# Nanobody substitutions against a Lysobacter ATP-binding sugar transporter

The target was an ATP-binding sugar transporter from pro-phage family protein, from Lysobacter.

Target sequence (possibly a single domain): MTSPFENMDDVLFETLGVVARIERDGGHTVRSLIMVRDGVERLGEFQQVIGRARHVVARNSEWVFRRGDEVTLDGRTQSVETLVRDDGLINEAILHG

Starting nanobody, numbered sequentially along the chain: QVQLVESGGGLVQAGGSLRLSCAASGRTSSIYVMGWFRQAPGKERESVAAIVLINGITHYADSVKGRFTISRDNSKNTVYLQMNSLKPEDTAVYYCAALSLGNYNIFDRKMYWGQGTQVTVSS

Folding the sequences together gives this model.
Amino acid sequence: MTSPFENMDDVLFETLGVVARIERDGGHTVRSLIMVRDGVERLGEFQQVIGRARHVVARNSEWVFRRGDEVTLDGRTQSVETLVRDDGLINEAILHG
Amino acid sequence: QVQLVESGGGLVQAGGSLRLSCAASGRTSSIYVMGWFRQAPGKERESVAAIVLINGITHYADSVKGRFTISRDNSKNTVYLQMNSLKPEDTAVYYCAALSLGNYNIFDRKMYWGQGTQVTVSS
Repeated sequence: MTSPFENMDDVLFETLGVVARIERDGGHTVRSLIMVRDGVERLGEFQQVIGRARHVVARNSEWVFRRGDEVTLDGRTQSVETLVRDDGLINEAILHG
Repeated sequence: QVQLVESGGGLVQAGGSLRLSCAASGRTSSIYVMGWFRQAPGKERESVAAIVLINGITHYADSVKGRFTISRDNSKNTVYLQMNSLKPEDTAVYYCAALSLGNYNIFDRKMYWGQGTQVTVSS
């Protein structure tokens, strides 16, 4: 059983994604196409911009992020700060470091 | 909202060709990917071809590579599926589909479908 979103999600990730190495607990690693969104505004209580962060998005069939996962792109490693969204098909996390 | 209208289906002999068209109207500026799906009797709907509208990159199912070509007319918000070397197993209802990205955010993606057009390939 395949939803049409999953088919189009594959097109999106194949087109817009970059290969990253994702590592958990020093042992579990995967290479997966993920989306990278740089400069995402962090909003405060009054909708003011208080900072900017890199977000990453993965297909749930490939990886569901959690705090402490290490994401390596182009030789730079950043850690997952928090998972911000998961709609059951794709998930988004904030990176720091 | 987005409306999709397909045309170009019909009956054709094996080895023949057809060209399908899909015209998009409505809020077309948010459409990121357009493509074609097909559903044969008794089978699940499957992807056939897709094109990313901003950069023209195309994707094809293995079963149609080398025979089908997807293309886009930027001035008309229309995509085409050129189907060559048709086989009886290509017989299906072909659906145009569009994926929109609201606010340039993959979590706001929405899928729109046309009504479908019948393609029948006789031996």

All structures and outcomes here were computed rather than measured, so every statement about binding is a prediction from a modelled interface.

## 1. F107Y/R109V

The CDR3 pair F107Y/R109V was predicted to be deleterious relative to the starting design. Binder F107 had rested against target V57, R85, D87 and I90–E92, while binder R109 had formed salt bridges with target D9 and D87 and touched F5 and I90. Tyrosine added a hydroxyl and valine removed the positive charge. The mutant could not be placed reliably on the target, and the effects of the two substitutions could not be separated.

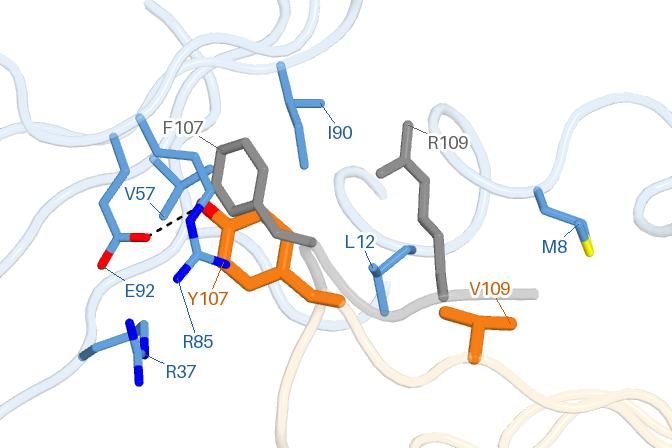
F107Y/R109V, with old side chains in gray, new ones in orange and target residues, including V57, R85, I90 and E92, in blue. Only one of the repeated predictions is pictured each time, with dashes for its possible hydrogen bonds; the discussion ignores those that don't recur across predictions.

## 2. R109Y

With R109Y alone, the modelled interface deteriorated. Again there was no dependable binding mode to inspect, but an uncharged ring cannot replace arginine's salt bridges to target D9 and D87, which was the likely cost. The starting design remained the current lead.

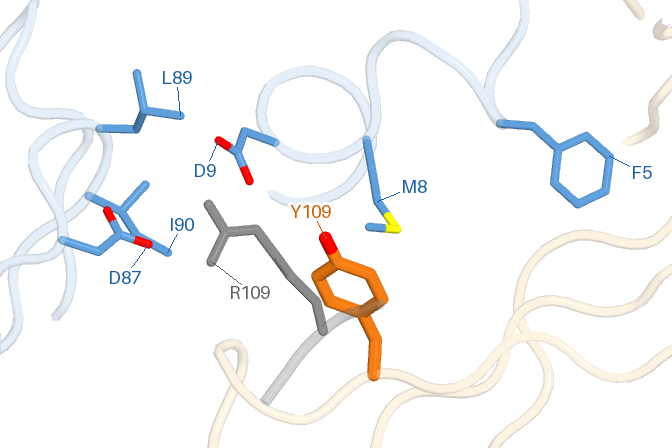
R109Y beside target F5, D9, D87 and I90.

## 3. A50I

A50I, in CDR2, was predicted to be beneficial. Alanine had reached only target V11, whereas isoleucine also met N7 and M8 on the same helix, probably filling space that a methyl group had left empty. Binder R45 and L101 picked up target P4 and L12, respectively, while binder H59 lost target E14. This mutant became the current lead.

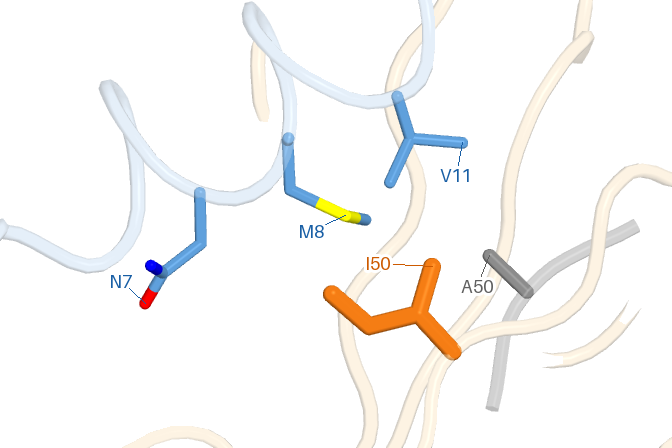
A50I with target N7, M8 and V11.

## 4. N105D/I106L

The modelled interface improved with N105D/I106L in CDR3. Binder N105 had only grazed target R85, and aspartate turned that approach into a salt bridge. Leucine at 106 kept target M35 and V57 but gave up L12, F13 and I90. The new charge pair was a plausible source of the gain, although neither substitution was tested alone here. Both were carried forward.

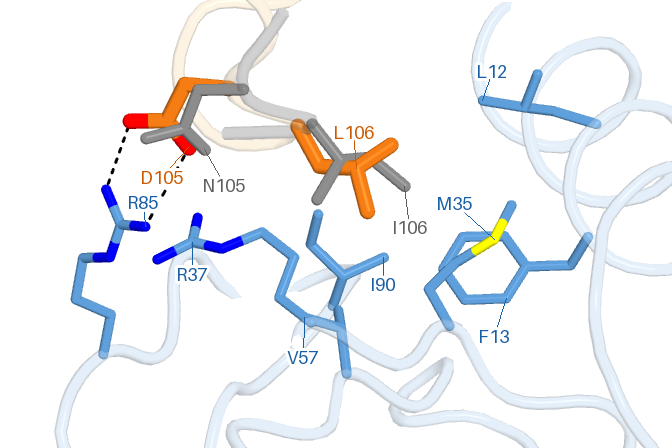
N105D/I106L near target L12, F13, M35, V57, R85 and I90.

## 5. M111L

M111L was predicted to be neutral. Leucine at this CDR3 position covered target P4, F5 and M8 just as methionine had, suggesting that either hydrophobic side chain suited the start of the helix. The current lead kept M111.

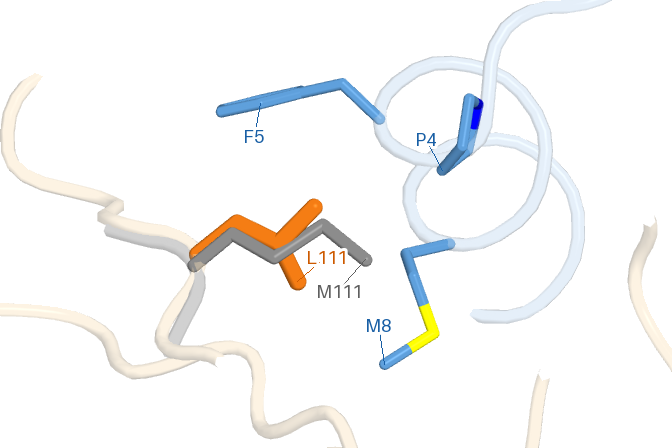
M111L against target P4, F5 and M8.

## 6. I50P/R109G

Combining I50P with R109G was predicted to be strongly deleterious, and the position of the nanobody became uncertain. The pair removed both the isoleucine lying against target N7, M8 and V11 and the arginine bridging target D9 and D87. Proline may also have distorted the strand leading into CDR2. Neither substitution was kept.

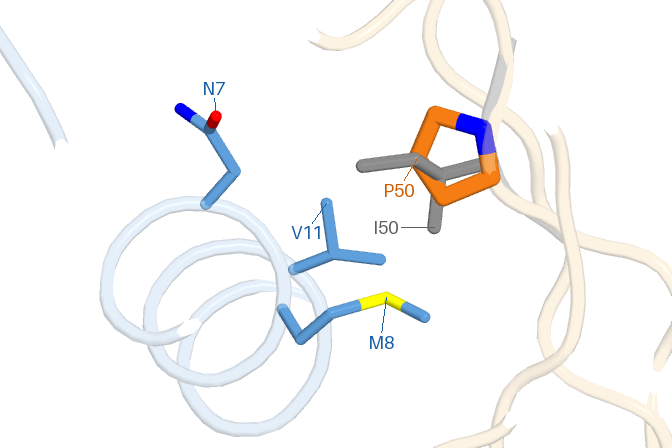
I50P, laid onto the earlier design's pose, with target N7, M8 and V11.

## 7. Y32I/R109P

The modelled interface deteriorated sharply with Y32I/R109P. Isoleucine in CDR1 still touched target L12, as tyrosine had, but proline at 109 made no lasting contact with the target. Binder framework residue F37 also lost target N7 and M8. The missing salt bridges were the likelier cause, though the pairing left that unproven, and the mutant was dropped.

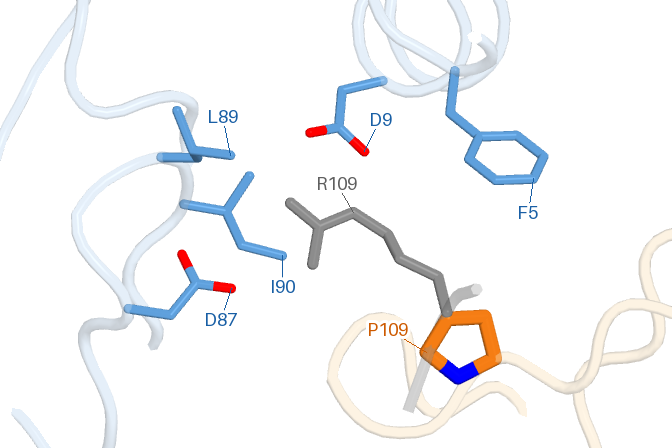
R109P near target F5, D9, D87 and I90.

## 8. L106N/R109G

L106N/R109G was predicted to be highly deleterious and was not retained. No trustworthy arrangement of the complex emerged. Asparagine put a polar amide where leucine had met hydrophobic target M35 and V57, and glycine left target D9 and D87 without their partner. Either change could have contributed.

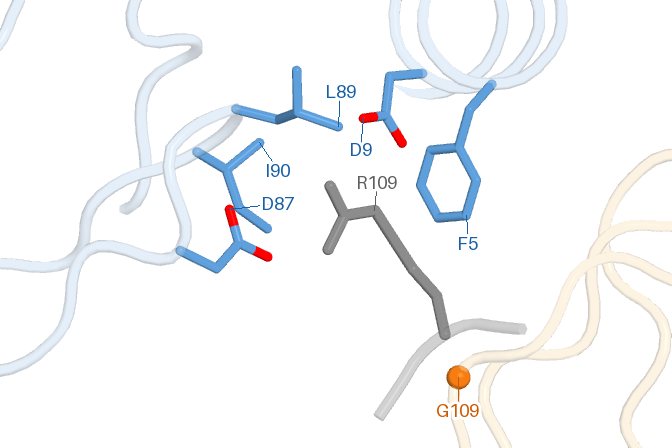
R109G, laid onto the earlier design's pose, with target F5, D9, D87 and I90.

## 9. I50R/F107Y

With I50R/F107Y, the modelled interface deteriorated greatly. The nanobody shifted on the target, and R50 hydrogen-bonded to target T15 instead of covering N7, M8 and V11. Binder Y107 gained a hydrogen bond to target E92 but lost V57 and N91. The new polar contacts apparently did not make up for the lost packing, and the current lead stood.

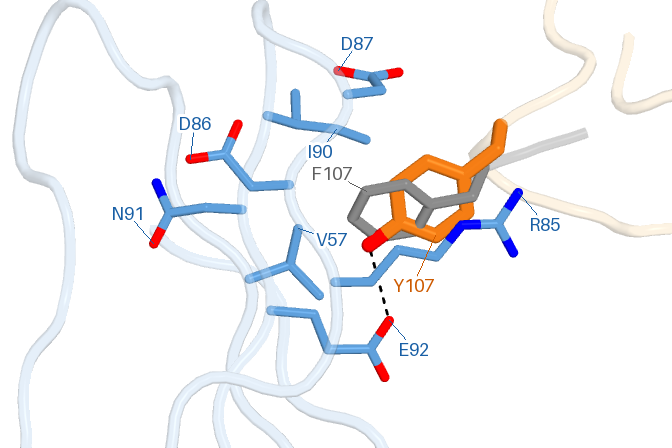
F107Y among target V57, R85, D87, I90 and E92.

## 10. Y32F

Y32F left the modelled interface about as good as before. Tyrosine had touched target L12, whereas phenylalanine held no consistent contact, which suggested that this CDR1 side chain contributed little. Y32 stayed.

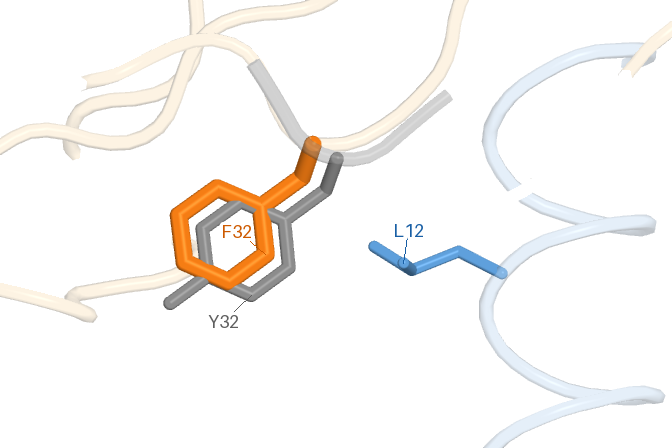
Y32F near target L12.

## 11. V52S

The CDR2 substitution V52S was predicted to be beneficial. Serine stayed against target T15, as valine had, and added a hydrogen bond to it. Binder Y32, V33 and I54 gained target L16, V11 and T15, respectively, while binder I57 lost T15. The smaller side chain may have let the surrounding loops settle better on the helix. S52 joined the current lead.

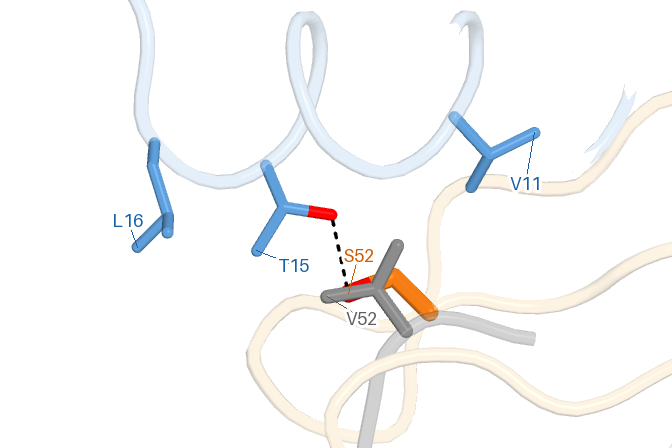
V52S with target V11, T15 and L16.

## 12. Y32R

The prediction for Y32R was neutral. Arginine kept the contact with target L12 and lost the one with L16. That a charged side chain could replace the ring again pointed to a tolerant position. The current lead was unchanged.

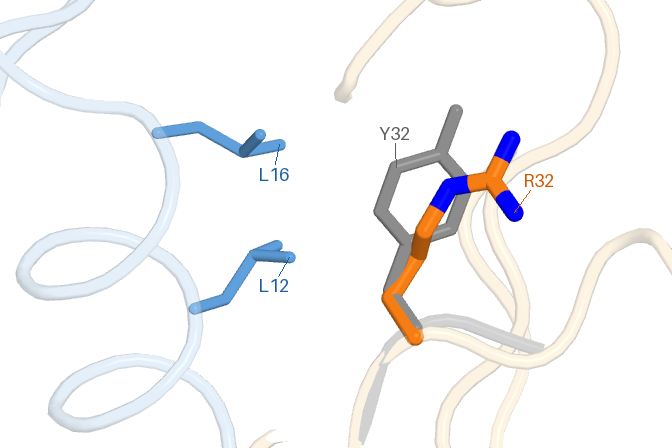
Y32R beside target L12 and L16.

## 13. L106I

Restoring isoleucine with L106I was predicted to be neutral, so L106 stayed. Isoleucine regained target L12, F13 and I90 alongside M35 and V57, yet the wider contact brought no clear advantage. This suggested that N105D had supplied the gain in mutant 4, although the background now also contained S52.

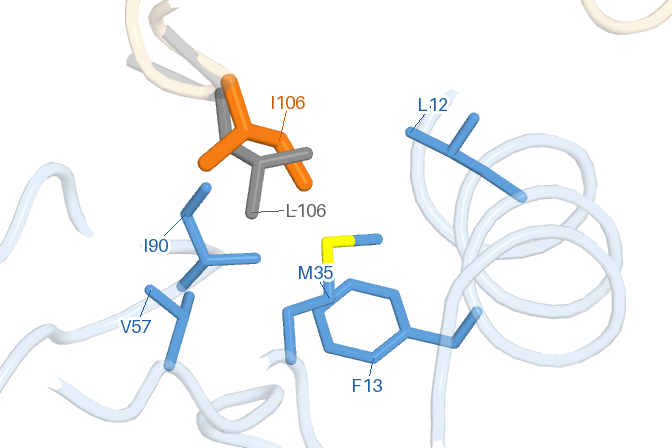
L106I among target L12, F13, M35, V57 and I90.

## 14. R109Y

Tested on the current lead, R109Y was predicted to be strongly deleterious. Tyrosine touched target F5 but lost I90 and the salt bridges to D9 and D87, and binder F107 lost target V57. A new hydrogen bond from binder S47 to target N7 did not offset these losses. Aromatic bulk appeared to be a poor replacement for charge, and R109 was kept.

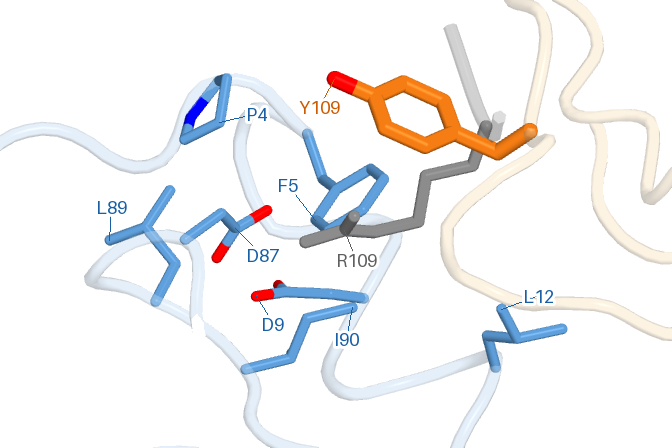
R109Y with target F5, D9, D87 and I90.

## 15. M111K

M111K made the modelled interface deteriorate. Lysine formed a salt bridge with target D9 and kept F5, but no longer covered P4 and M8. Binder L99 and R109 also lost target F5. Because R109 already paired with D9, another positive charge probably offered less than the hydrophobic packing it displaced. The substitution was discarded.

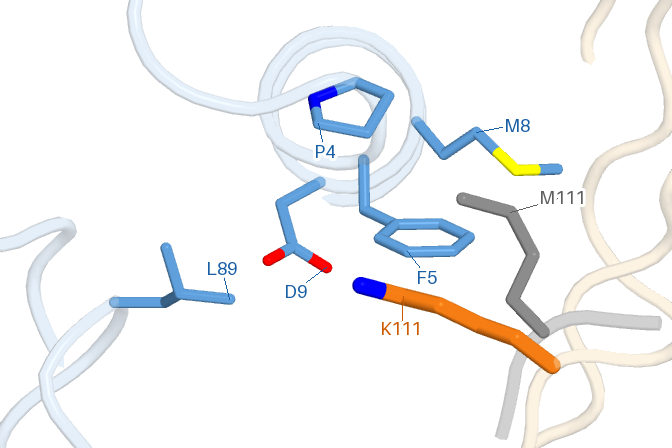
M111K near target P4, F5, M8 and D9.

## 16. Y32K/S52A

Together, Y32K/S52A were predicted to be neutral and were not adopted. Lysine kept target L12 but not L16, and alanine touched target T15 without a hydrogen bond. Unless the two effects cancelled, that bond was dispensable, and serine's advantage over valine may have come mostly from its small size.

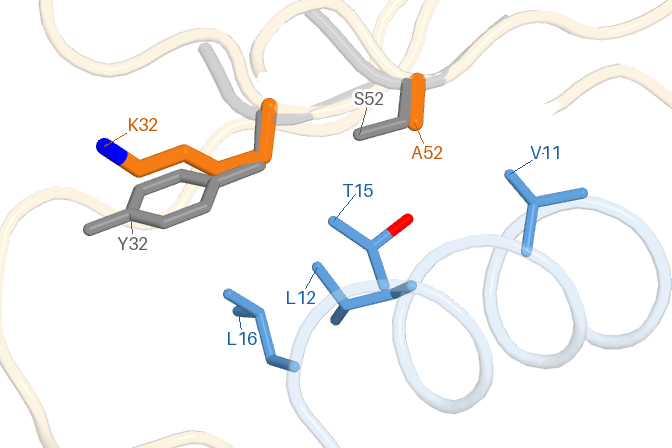
Y32K/S52A with target V11, L12, T15 and L16.

## 17. R109K

For R109K, the modelled interface deteriorated markedly. Lysine preserved the salt bridge to target D9 but lost D87, F5 and I90, and binder D105 came close to the like-charged target E92. Positive charge alone was evidently insufficient: arginine's longer reach and broad guanidinium group probably let it span both aspartates. The current lead retained R109.

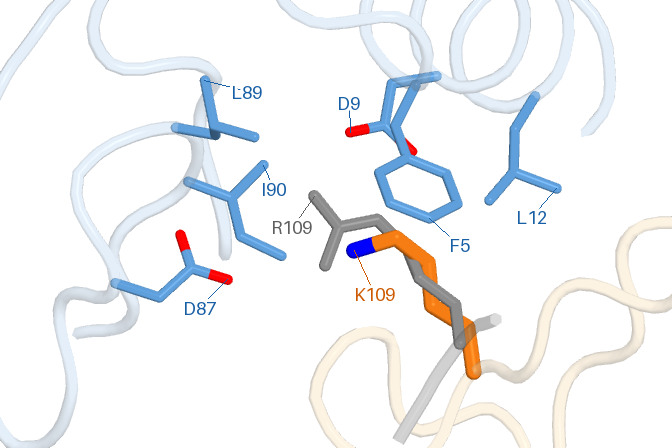
R109K near target F5, D9, D87 and I90.

## 18. R109N

R109N was predicted to be severely deleterious and was not kept. The short, uncharged asparagine had no persistent contact with the target, consistent with a need for both reach and charge. Binder L99 lost target F5, and binder D105 again approached target E92.

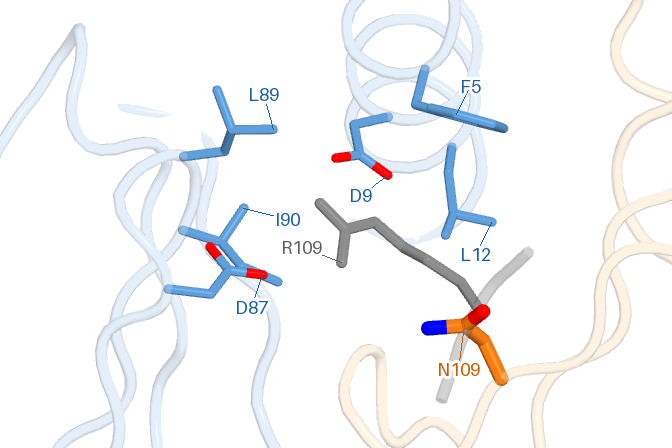
R109N near target F5, D9, D87 and I90.

## Final design and target preferences

The best design was mutant 11, carrying A50I/V52S/N105D/I106L. Its modelled interface was confident and greatly improved over the start.

Final sequence: QVQLVESGGGLVQAGGSLRLSCAASGRTSSIYVMGWFRQAPGKERESVAIISLINGITHYADSVKGRFTISRDNSKNTVYLQMNSLKPEDTAVYYCAALSLGNYDLFDRKMYWGQGTQVTVSS

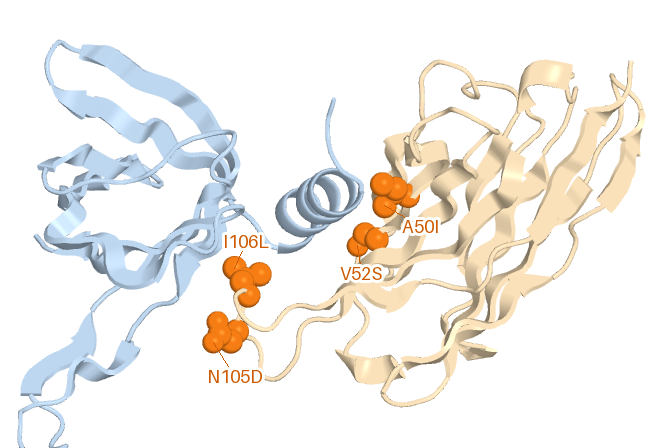
The whole final complex, with the target in pale blue, the binder in pale orange and side chains that differ from the start as orange spheres.

The predictions favored arginine at binder position 109, linking target D9 on the helix to D87 in a loop. Every mutant that replaced it was deleterious, even with lysine. Nearby, they favored aspartate at 105 opposite target R85, with leucine or isoleucine at 106 against target M35 and V57. Binder F107 made broad contact with the target's strands; tyrosine there appeared only in deleterious pairs, so its own effect remained unknown.

Along the target helix, the models favored hydrophobic cover: isoleucine at binder 50 over target N7, M8 and V11, and methionine or leucine at 111 over target P4, F5 and M8. Binder V33, F37, L99 and W113 added to this surface but were never varied. Position 52 appeared to suit a small residue beside target T15, while position 32 tolerated aromatic and basic side chains.

The changes to avoid were replacing R109 and trading hydrophobic packing for a new polar contact, as in M111K and I50R/F107Y.